The target was a DUF4176 domain-containing protein from Eubacteriales.

Target sequence: MVMNKKIEQLLPIGTVVRIKGAKKRIMIHGIMIKIGDTNYDYAGVLYPEGLLGTESQIAFQAEDIDKIDFIGFIDAERQAFIAEQVIKQESEESNE

Starting minibinder sequence: SWRDLEFTPEEQEVLERFRRAEQRYLAQVAAALGGGAEPEVTEELLEAEVASQRVYVEAKRRARQ

A model of the two together, with the target as the first chain:
């Protein structure tokens, strides 16, 4: 599996970032996104407009982020969800 | 379930450090809405979050044993 950022280091959904080459800020609304054969760290929408239609979504990698303007909501439920994804990835790698 | 996870005393200290860092950050957000300085996502906050995340991974591993 090819993923540019370790799962435990992914930013939470709701995070607002500045991305290389874009003038508008992006709010992350998805993580670990697969489009066709390509894995992306994130999917997001324009901030503050949000989802204007399916064509307004942007997929990107963690290395594309220049700055984090706002970090999204983090609670026990989110942390446990990410931890489960880490363990799943470790299990898949062991069974290869 | 995330509600059933148990943490050691050392792990609880890591989680509490993150909670305090997050509380300070959220106070900055509230102040910015009232005309104060813009909030900053600091390296300290990000590092504390990563440490918190690693505690959850370890606790989840123990729960699966």
């Amino acid at each position: 599996m090819v993923m540019n950022k370790k799962i435990e280091q992914l930013l939470p959904i709701g995070t607002v970032v500045r991305i290389k080459g874009a003038k508008k800020r992006i709010m992350i609304h998805g993580i670990m996104i697969k489009i066709g054969d390509t894995n992306y760290d994130y999917a997001g929408v324009l901030y503050p407009e949000g989802l204007l239609g399916t064509e307004s979504q942007i997929a990107f990698q963690a290395e594309d982020i220049d700055k984090i303007d706002f970090i999204g909501f983090i609670d026990a439920e989110r942390q446990a969800f990410i931890a489960e994804q880490v363990i799943k990835q470790e299990s898949e790698e062991s069974n290869e | 379930s995330w509600r059933d996870l148990e943490f050691t005393p050392e792990e609880q200290e890591v989680l509490e450090r993150f909670r305090r860092a997050e509380q300070r950050y959220l106070a900055q957000v509230a102040a910015a809405l009232g005309g104060g300085a813009e909030p900053e996502v600091t390296e300290e906050l990000l590092e504390a979050e990563v440490a918190s995340q690693r505690v959850y991974v370890e606790a989840k591993r123990r729960a699966r044993q």

All structures and binding outcomes described here were predicted by computation, and none was measured.

The first variant, W2Y/V29M, left predicted affinity about level with that of the starting design, which remained the running best. In a binder loop, Y2 lay against target A76, E77 and A80 as tryptophan had, and in helix 1, M29 kept valine's contact with target F70. Both positions appeared to tolerate a side chain of similar character.

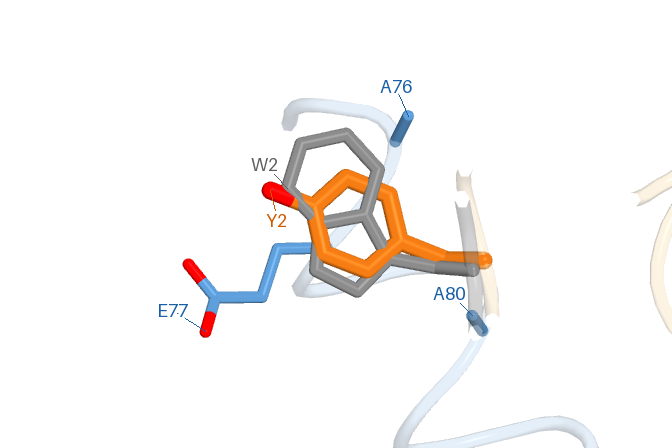
Binder mutation W2Y, with the old side chain in gray, the new one in orange, and target A76, E77 and A80 in blue. The close-ups each come from a single predicted structure, whose polar contacts are dashed; the discussion ignores those that don't recur across predictions.

Y56K, in helix 2, made the modelled interaction far weaker. The tyrosine had rested on target A76, Q79 and A80, whereas the lysine variant could not be placed reliably on the target. A flexible, charged side chain was probably a poor substitute for a ring covering small alanines.

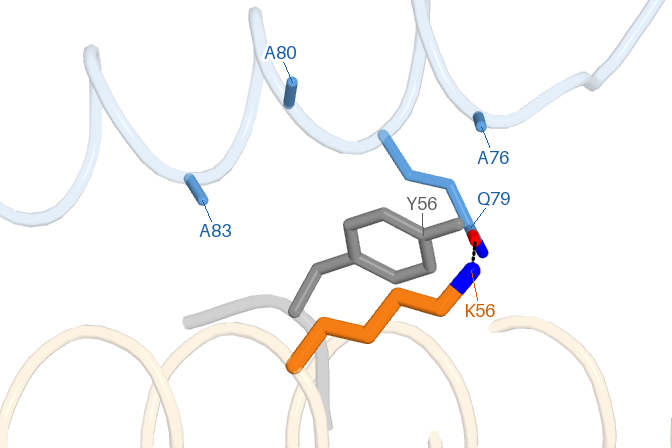
Y56K beside target A76, Q79, A80 and A83.

With F18W/R54F, predicted affinity decreased. W18 in helix 1 still met target I74, while position 54 in helix 2 went from grazing target Q9 to lying against E8. Losing a positive charge near that glutamate may have been costly, as may the bulkier ring at 18, but the mutations were not separated.

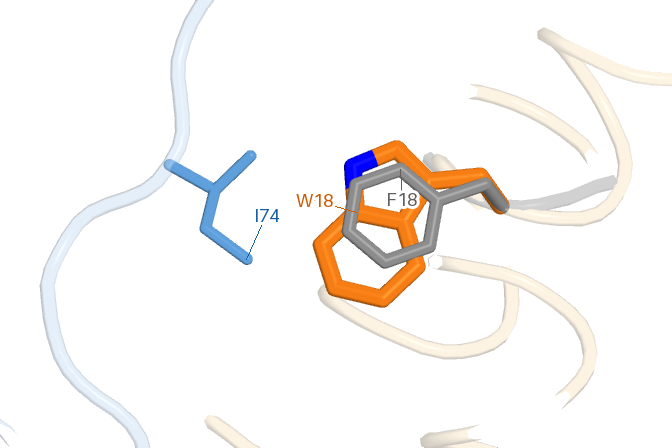
F18W next to target I74.

V41M/V57Y was expected to be a weaker binder. In helix 2, M41 gave up valine's contacts with target I68 and F70, and Y57 shifted from target A83 and V86 to V86, I87 and E90, hydrogen-bonding to the glutamate. Binder L46 moved from target I68 to I71, and binder Q53 lost its hydrogen bond to the target Q79 backbone. The larger side chains may have displaced the helix.

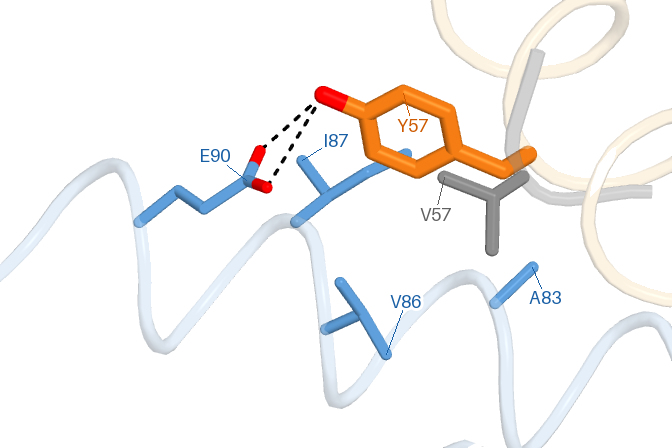
V57Y with target A83, V86, I87 and E90.

E49L/V57L left the modelled interaction essentially unchanged and was not kept. In helix 2, L49 still touched target I74 but lacked glutamate's salt bridge to R78 and hydrogen bond to Q79. Binder L57 reached target I87 as well as A83 and V86. Either the polar contacts contributed little or the added nonpolar contact offset their loss.

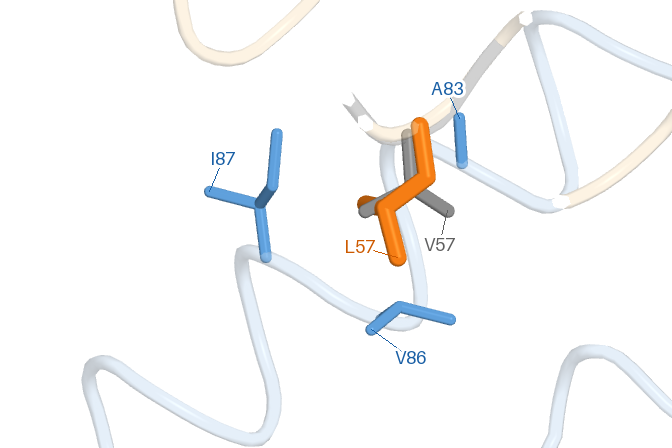
V57L with target A83, V86 and I87.

R61M lowered predicted affinity. Methionine preserved the contact between this helix 2 position and target I87, but could not form arginine's salt bridge with target E90. Although binder Q53 gained a hydrogen bond to target Q79, the charge pair appeared to matter more.

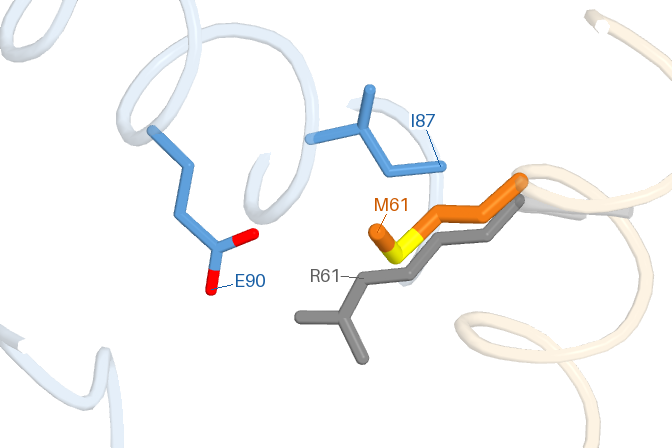
R61M near target I87 and E90.

For Q53R, predicted affinity fell sharply. The helix 2 glutamine had fitted among target E8, Q79 and I82 and hydrogen-bonded to the Q79 backbone. With arginine, no dependable binding arrangement emerged, suggesting that the site could not accommodate its length or charge.

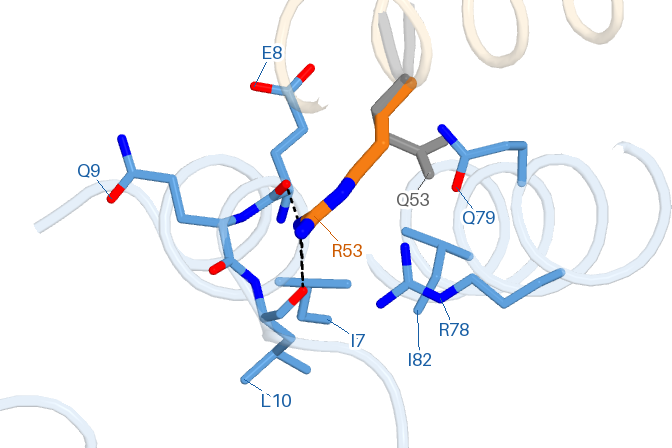
Q53R amid target residues including E8, Q9, R78, Q79 and I82.

The modelled interaction became weaker with E22D/L46V. In helix 1, E22 had only brushed target I74, and in helix 2, L46 had leaned on target I68. Neither shorter replacement kept a persistent contact. Leucine's lost reach was a plausible cause, although a contribution from D22 could not be excluded.

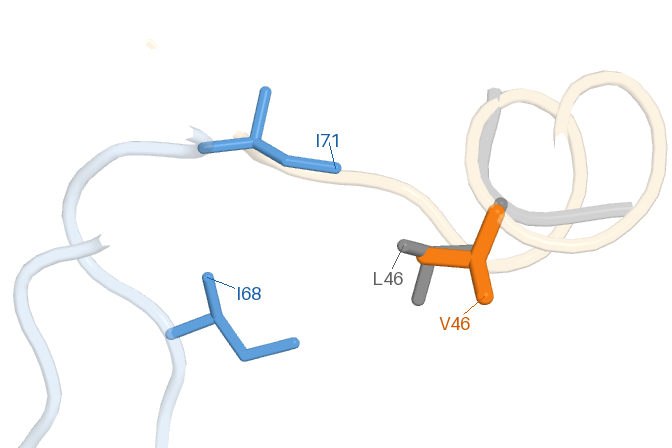
L46V with target I68 and I71.

A32S/E49F was expected to bind about as well as the running best, which was still the starting design. Position 32 in helix 1 made no lasting target contact with either residue. F49 traded glutamate's polar bonds for packing against target I71, I74 and R78, while binder Q53 gained a hydrogen bond to target R78 and binder R54 a salt bridge to target E8. Gains and losses may have balanced.

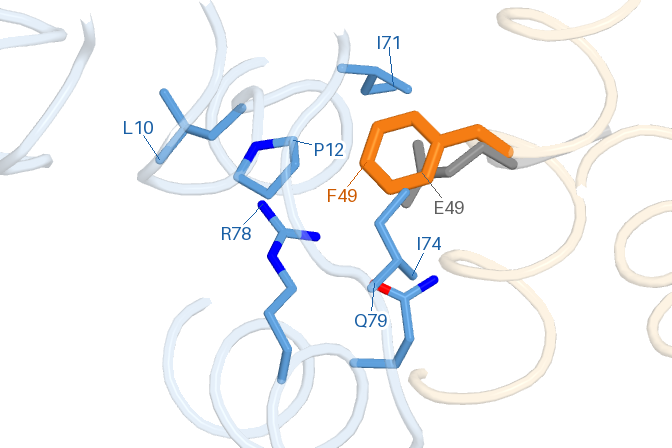
E49F among target L10, P12, I71, I74, R78 and Q79.

V29I/R61N caused a large decrease in predicted affinity. I29 stayed on target F70 and N61 on target I87, but the salt bridge to target E90 disappeared. This agreed with R61M in pointing to the value of arginine's charge, though the contacts did not explain the greater loss here.

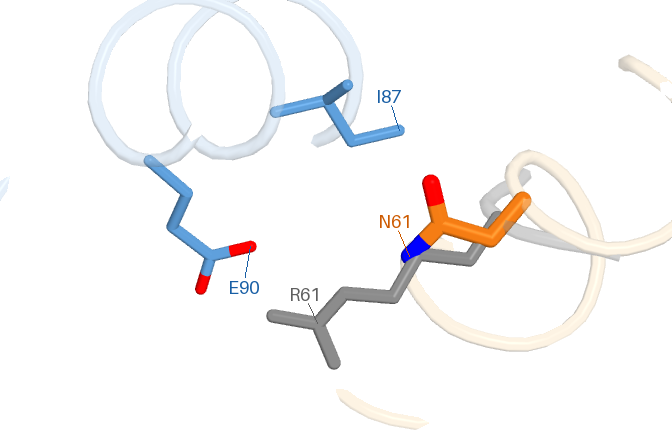
R61N near target I87 and E90.

L45H/E49M strengthened the modelled interaction and became the running best. In helix 2, H45 settled against target I71, which leucine had only skimmed. M49 gave up the polar bonds to target R78 and Q79 and lay among target L11, I71 and I74. Binder V41 and L46 also reached I71, while binder Y25 left it and hydrogen-bonded to the target D69 backbone. Flexible methionine may have suited this nonpolar patch, but neither mutation was tested alone, and the leucine and phenylalanine variants at 49 had brought no gain.

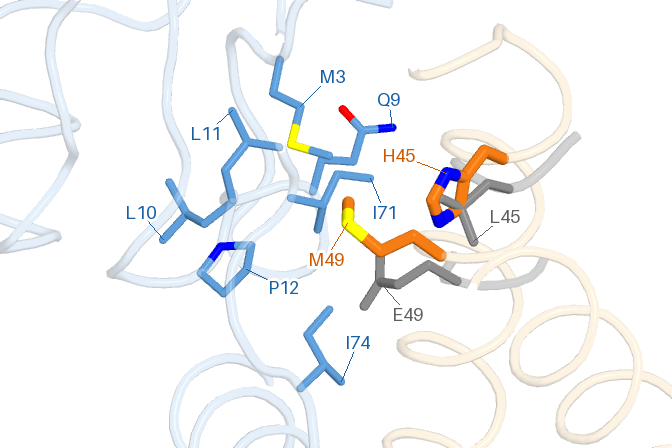
E49M and L45H with target residues including L11, P12, I71 and I74.

On this new background, Y56M/R64F was expected to be a much weaker binder. M56 kept target Q79 but lost A76. Near the end of helix 2, F64 retained target I87 without arginine's salt bridge to E84, and binder R61 slipped off I87. Together with Y56K, this suggested a need for tyrosine's ring, although R64F may have contributed.

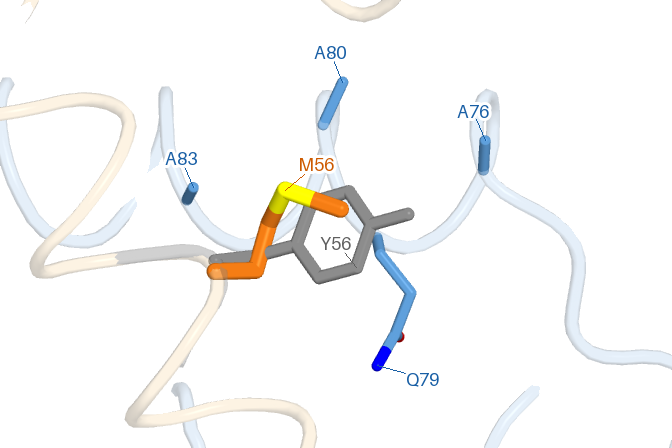
Y56M beside target A76, Q79, A80 and A83.

Predicted affinity hardly moved with E43Q/R64M, and the running best stood. Position 43 in helix 2 lost its contact with target M1, while M64 stayed against target I87 without the salt bridge to E84. That bridge therefore seemed dispensable, and its loss an unlikely explanation for the preceding result.

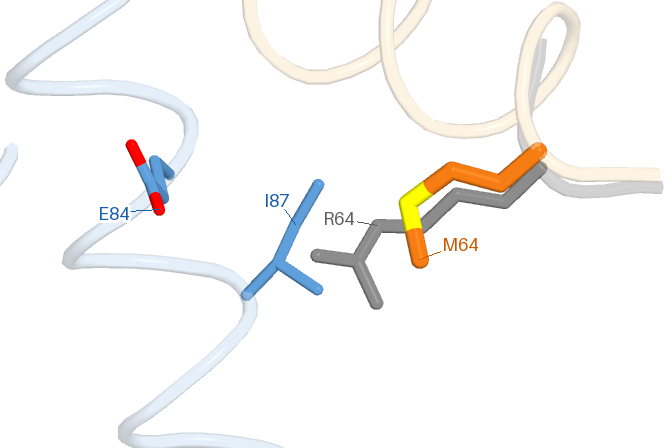
R64M near target E84 and I87.

G36Q weakened the modelled interaction. Neither residue at this binder loop position held a consistent target contact, so the contacts offered no explanation. Glycine may have allowed a backbone turn that is less favorable for glutamine.

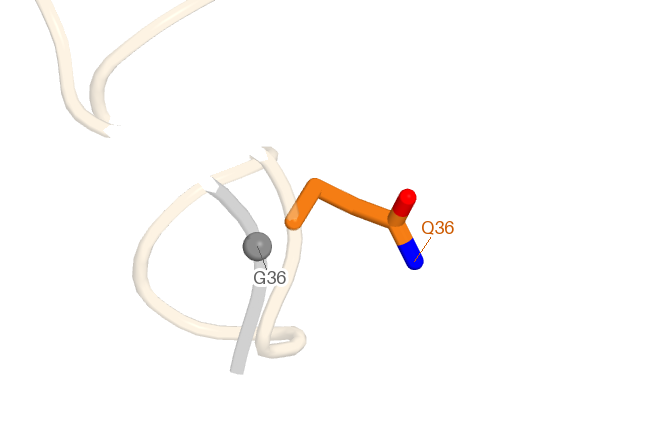
G36Q, with no target residue near enough to be drawn.

With Q53N/K60I, predicted affinity increased, and both helix 2 mutations were carried forward. In the running best, Q53 had touched target E8 and hydrogen-bonded to R78. The shorter N53 kept E8, met target I82 and bonded to the target Q79 backbone. I60 exchanged lysine's salt bridge with target E84 for contact with A80, retaining I87. Binder Y25 also switched its hydrogen bond from the target D69 backbone back to that of I71. A compact amide, a nonpolar side chain facing the target helix, or both may have improved the fit.

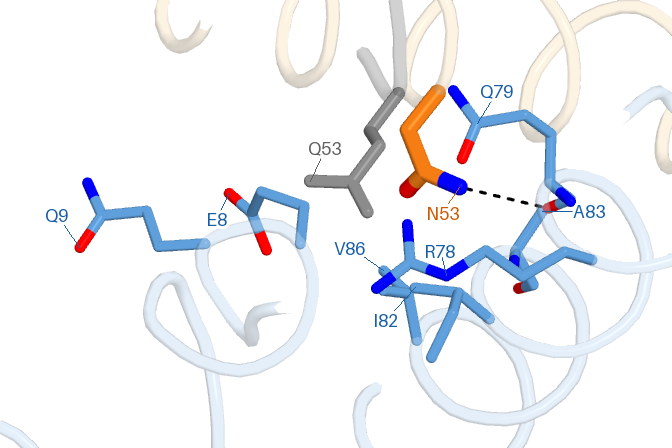
Q53N amid target residues including E8, R78, Q79 and I82.

Y25K/N53E made the modelled interaction much weaker, and the binder's placement became uncertain. In helix 1, Y25 had covered target F70 and I71 and hydrogen-bonded to the I71 backbone, while N53 had bonded to the target Q79 backbone. Losing the ring, or placing a negative charge beside target E8, could each have been responsible.

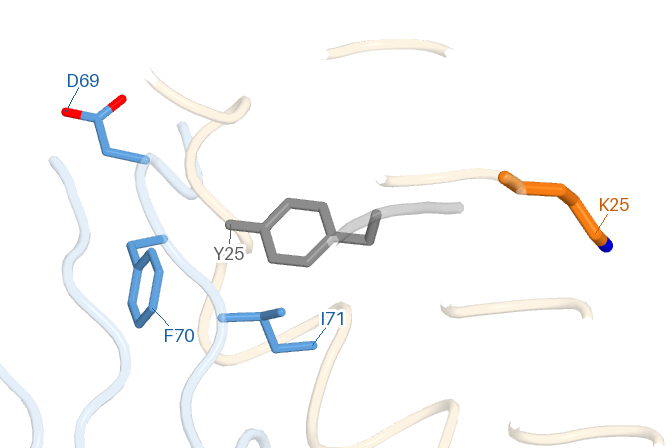
Y25K with target D69, F70 and I71, the variant overlaid on the earlier design's pose.

W2N/R64Y reduced predicted affinity steeply. N2 lost tryptophan's hold on target A76, E77 and A80, Y64 only grazed target E84 in place of a salt bridge, and binder R61 left target I87. Since variants containing W2Y and R64M had been tolerated, loss of the aromatic at 2 was a likely cause. A ring at 64 might also have been unfavorable, as both variants carrying one fared poorly.

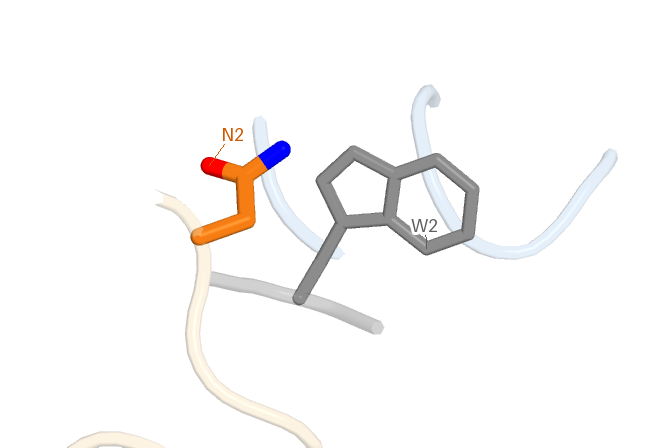
W2N, with the old binder overlaid on the new pose and no target residue near enough to be drawn.

E22R was expected to be a stronger binder and became the running best. Where glutamate had scarcely reached target I74, arginine hydrogen-bonded to the backbone of target I71 and G72. Binder L26 and V29 gained contact with target F70, and binder H45 with I71, while binder Y25 lost F70 and binder V41 lost target I68 and I71. Arginine's length and hydrogen-bond donors probably let it engage backbone carbonyls in a way that neither glutamate nor aspartate could.

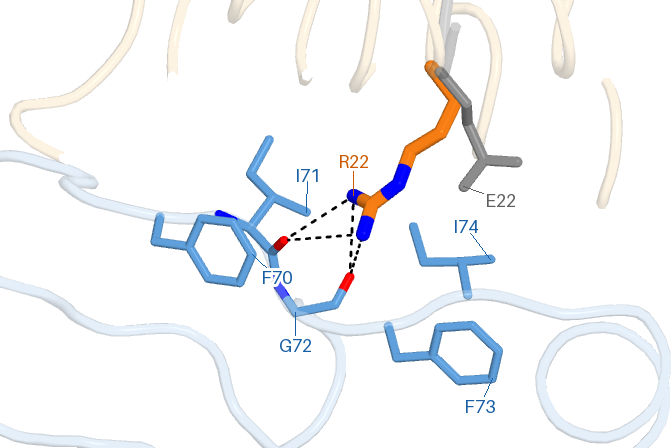
E22R alongside target F70, I71, G72, F73 and I74.

The overall best design carried E22R/L45H/E49M/Q53N/K60I. Its interface was modelled with confidence, and its predicted affinity was far higher than that of the starting design.

Final minibinder sequence: SWRDLEFTPEEQEVLERFRRARQRYLAQVAAALGGGAEPEVTEEHLEAMVASNRVYVEAIRRARQ

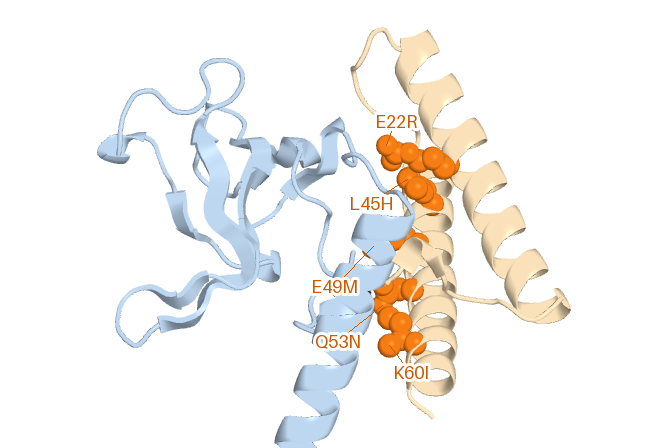
The whole final complex, with the target in pale blue, the binder in pale orange and side chains that differ from the start as orange spheres.

Along the target stretch from F70 to I74, the predictions favored nonpolar cover combined with hydrogen bonds to the backbone. Binder R22, the only mutation shown to help on its own, supplied such bonds together with Y25. Binder F18, L26, V29 and L46 provided the cover, joined by H45 and M49, which were favored as a pair.

Along the target helix from A76 to E90, the predictions favored an aromatic residue at binder position 2, tyrosine at 56, and arginine at 61 to pair with target E90. A small neutral amide at 53 was favored together with isoleucine at 60, and valine or leucine appeared to suit 57. Salt bridges from binder positions 49, 60 and 64 seemed replaceable.

Single mutations argued against lysine at 56, arginine at 53, methionine at 61 and glutamine in place of the loop glycine at 36. Less certainly, paired mutations argued against removing the rings at 2 and 25, introducing an acid at 53, shortening L46, or placing bulkier side chains at 18, 41 and 57 or aromatic ones at 54 and 64.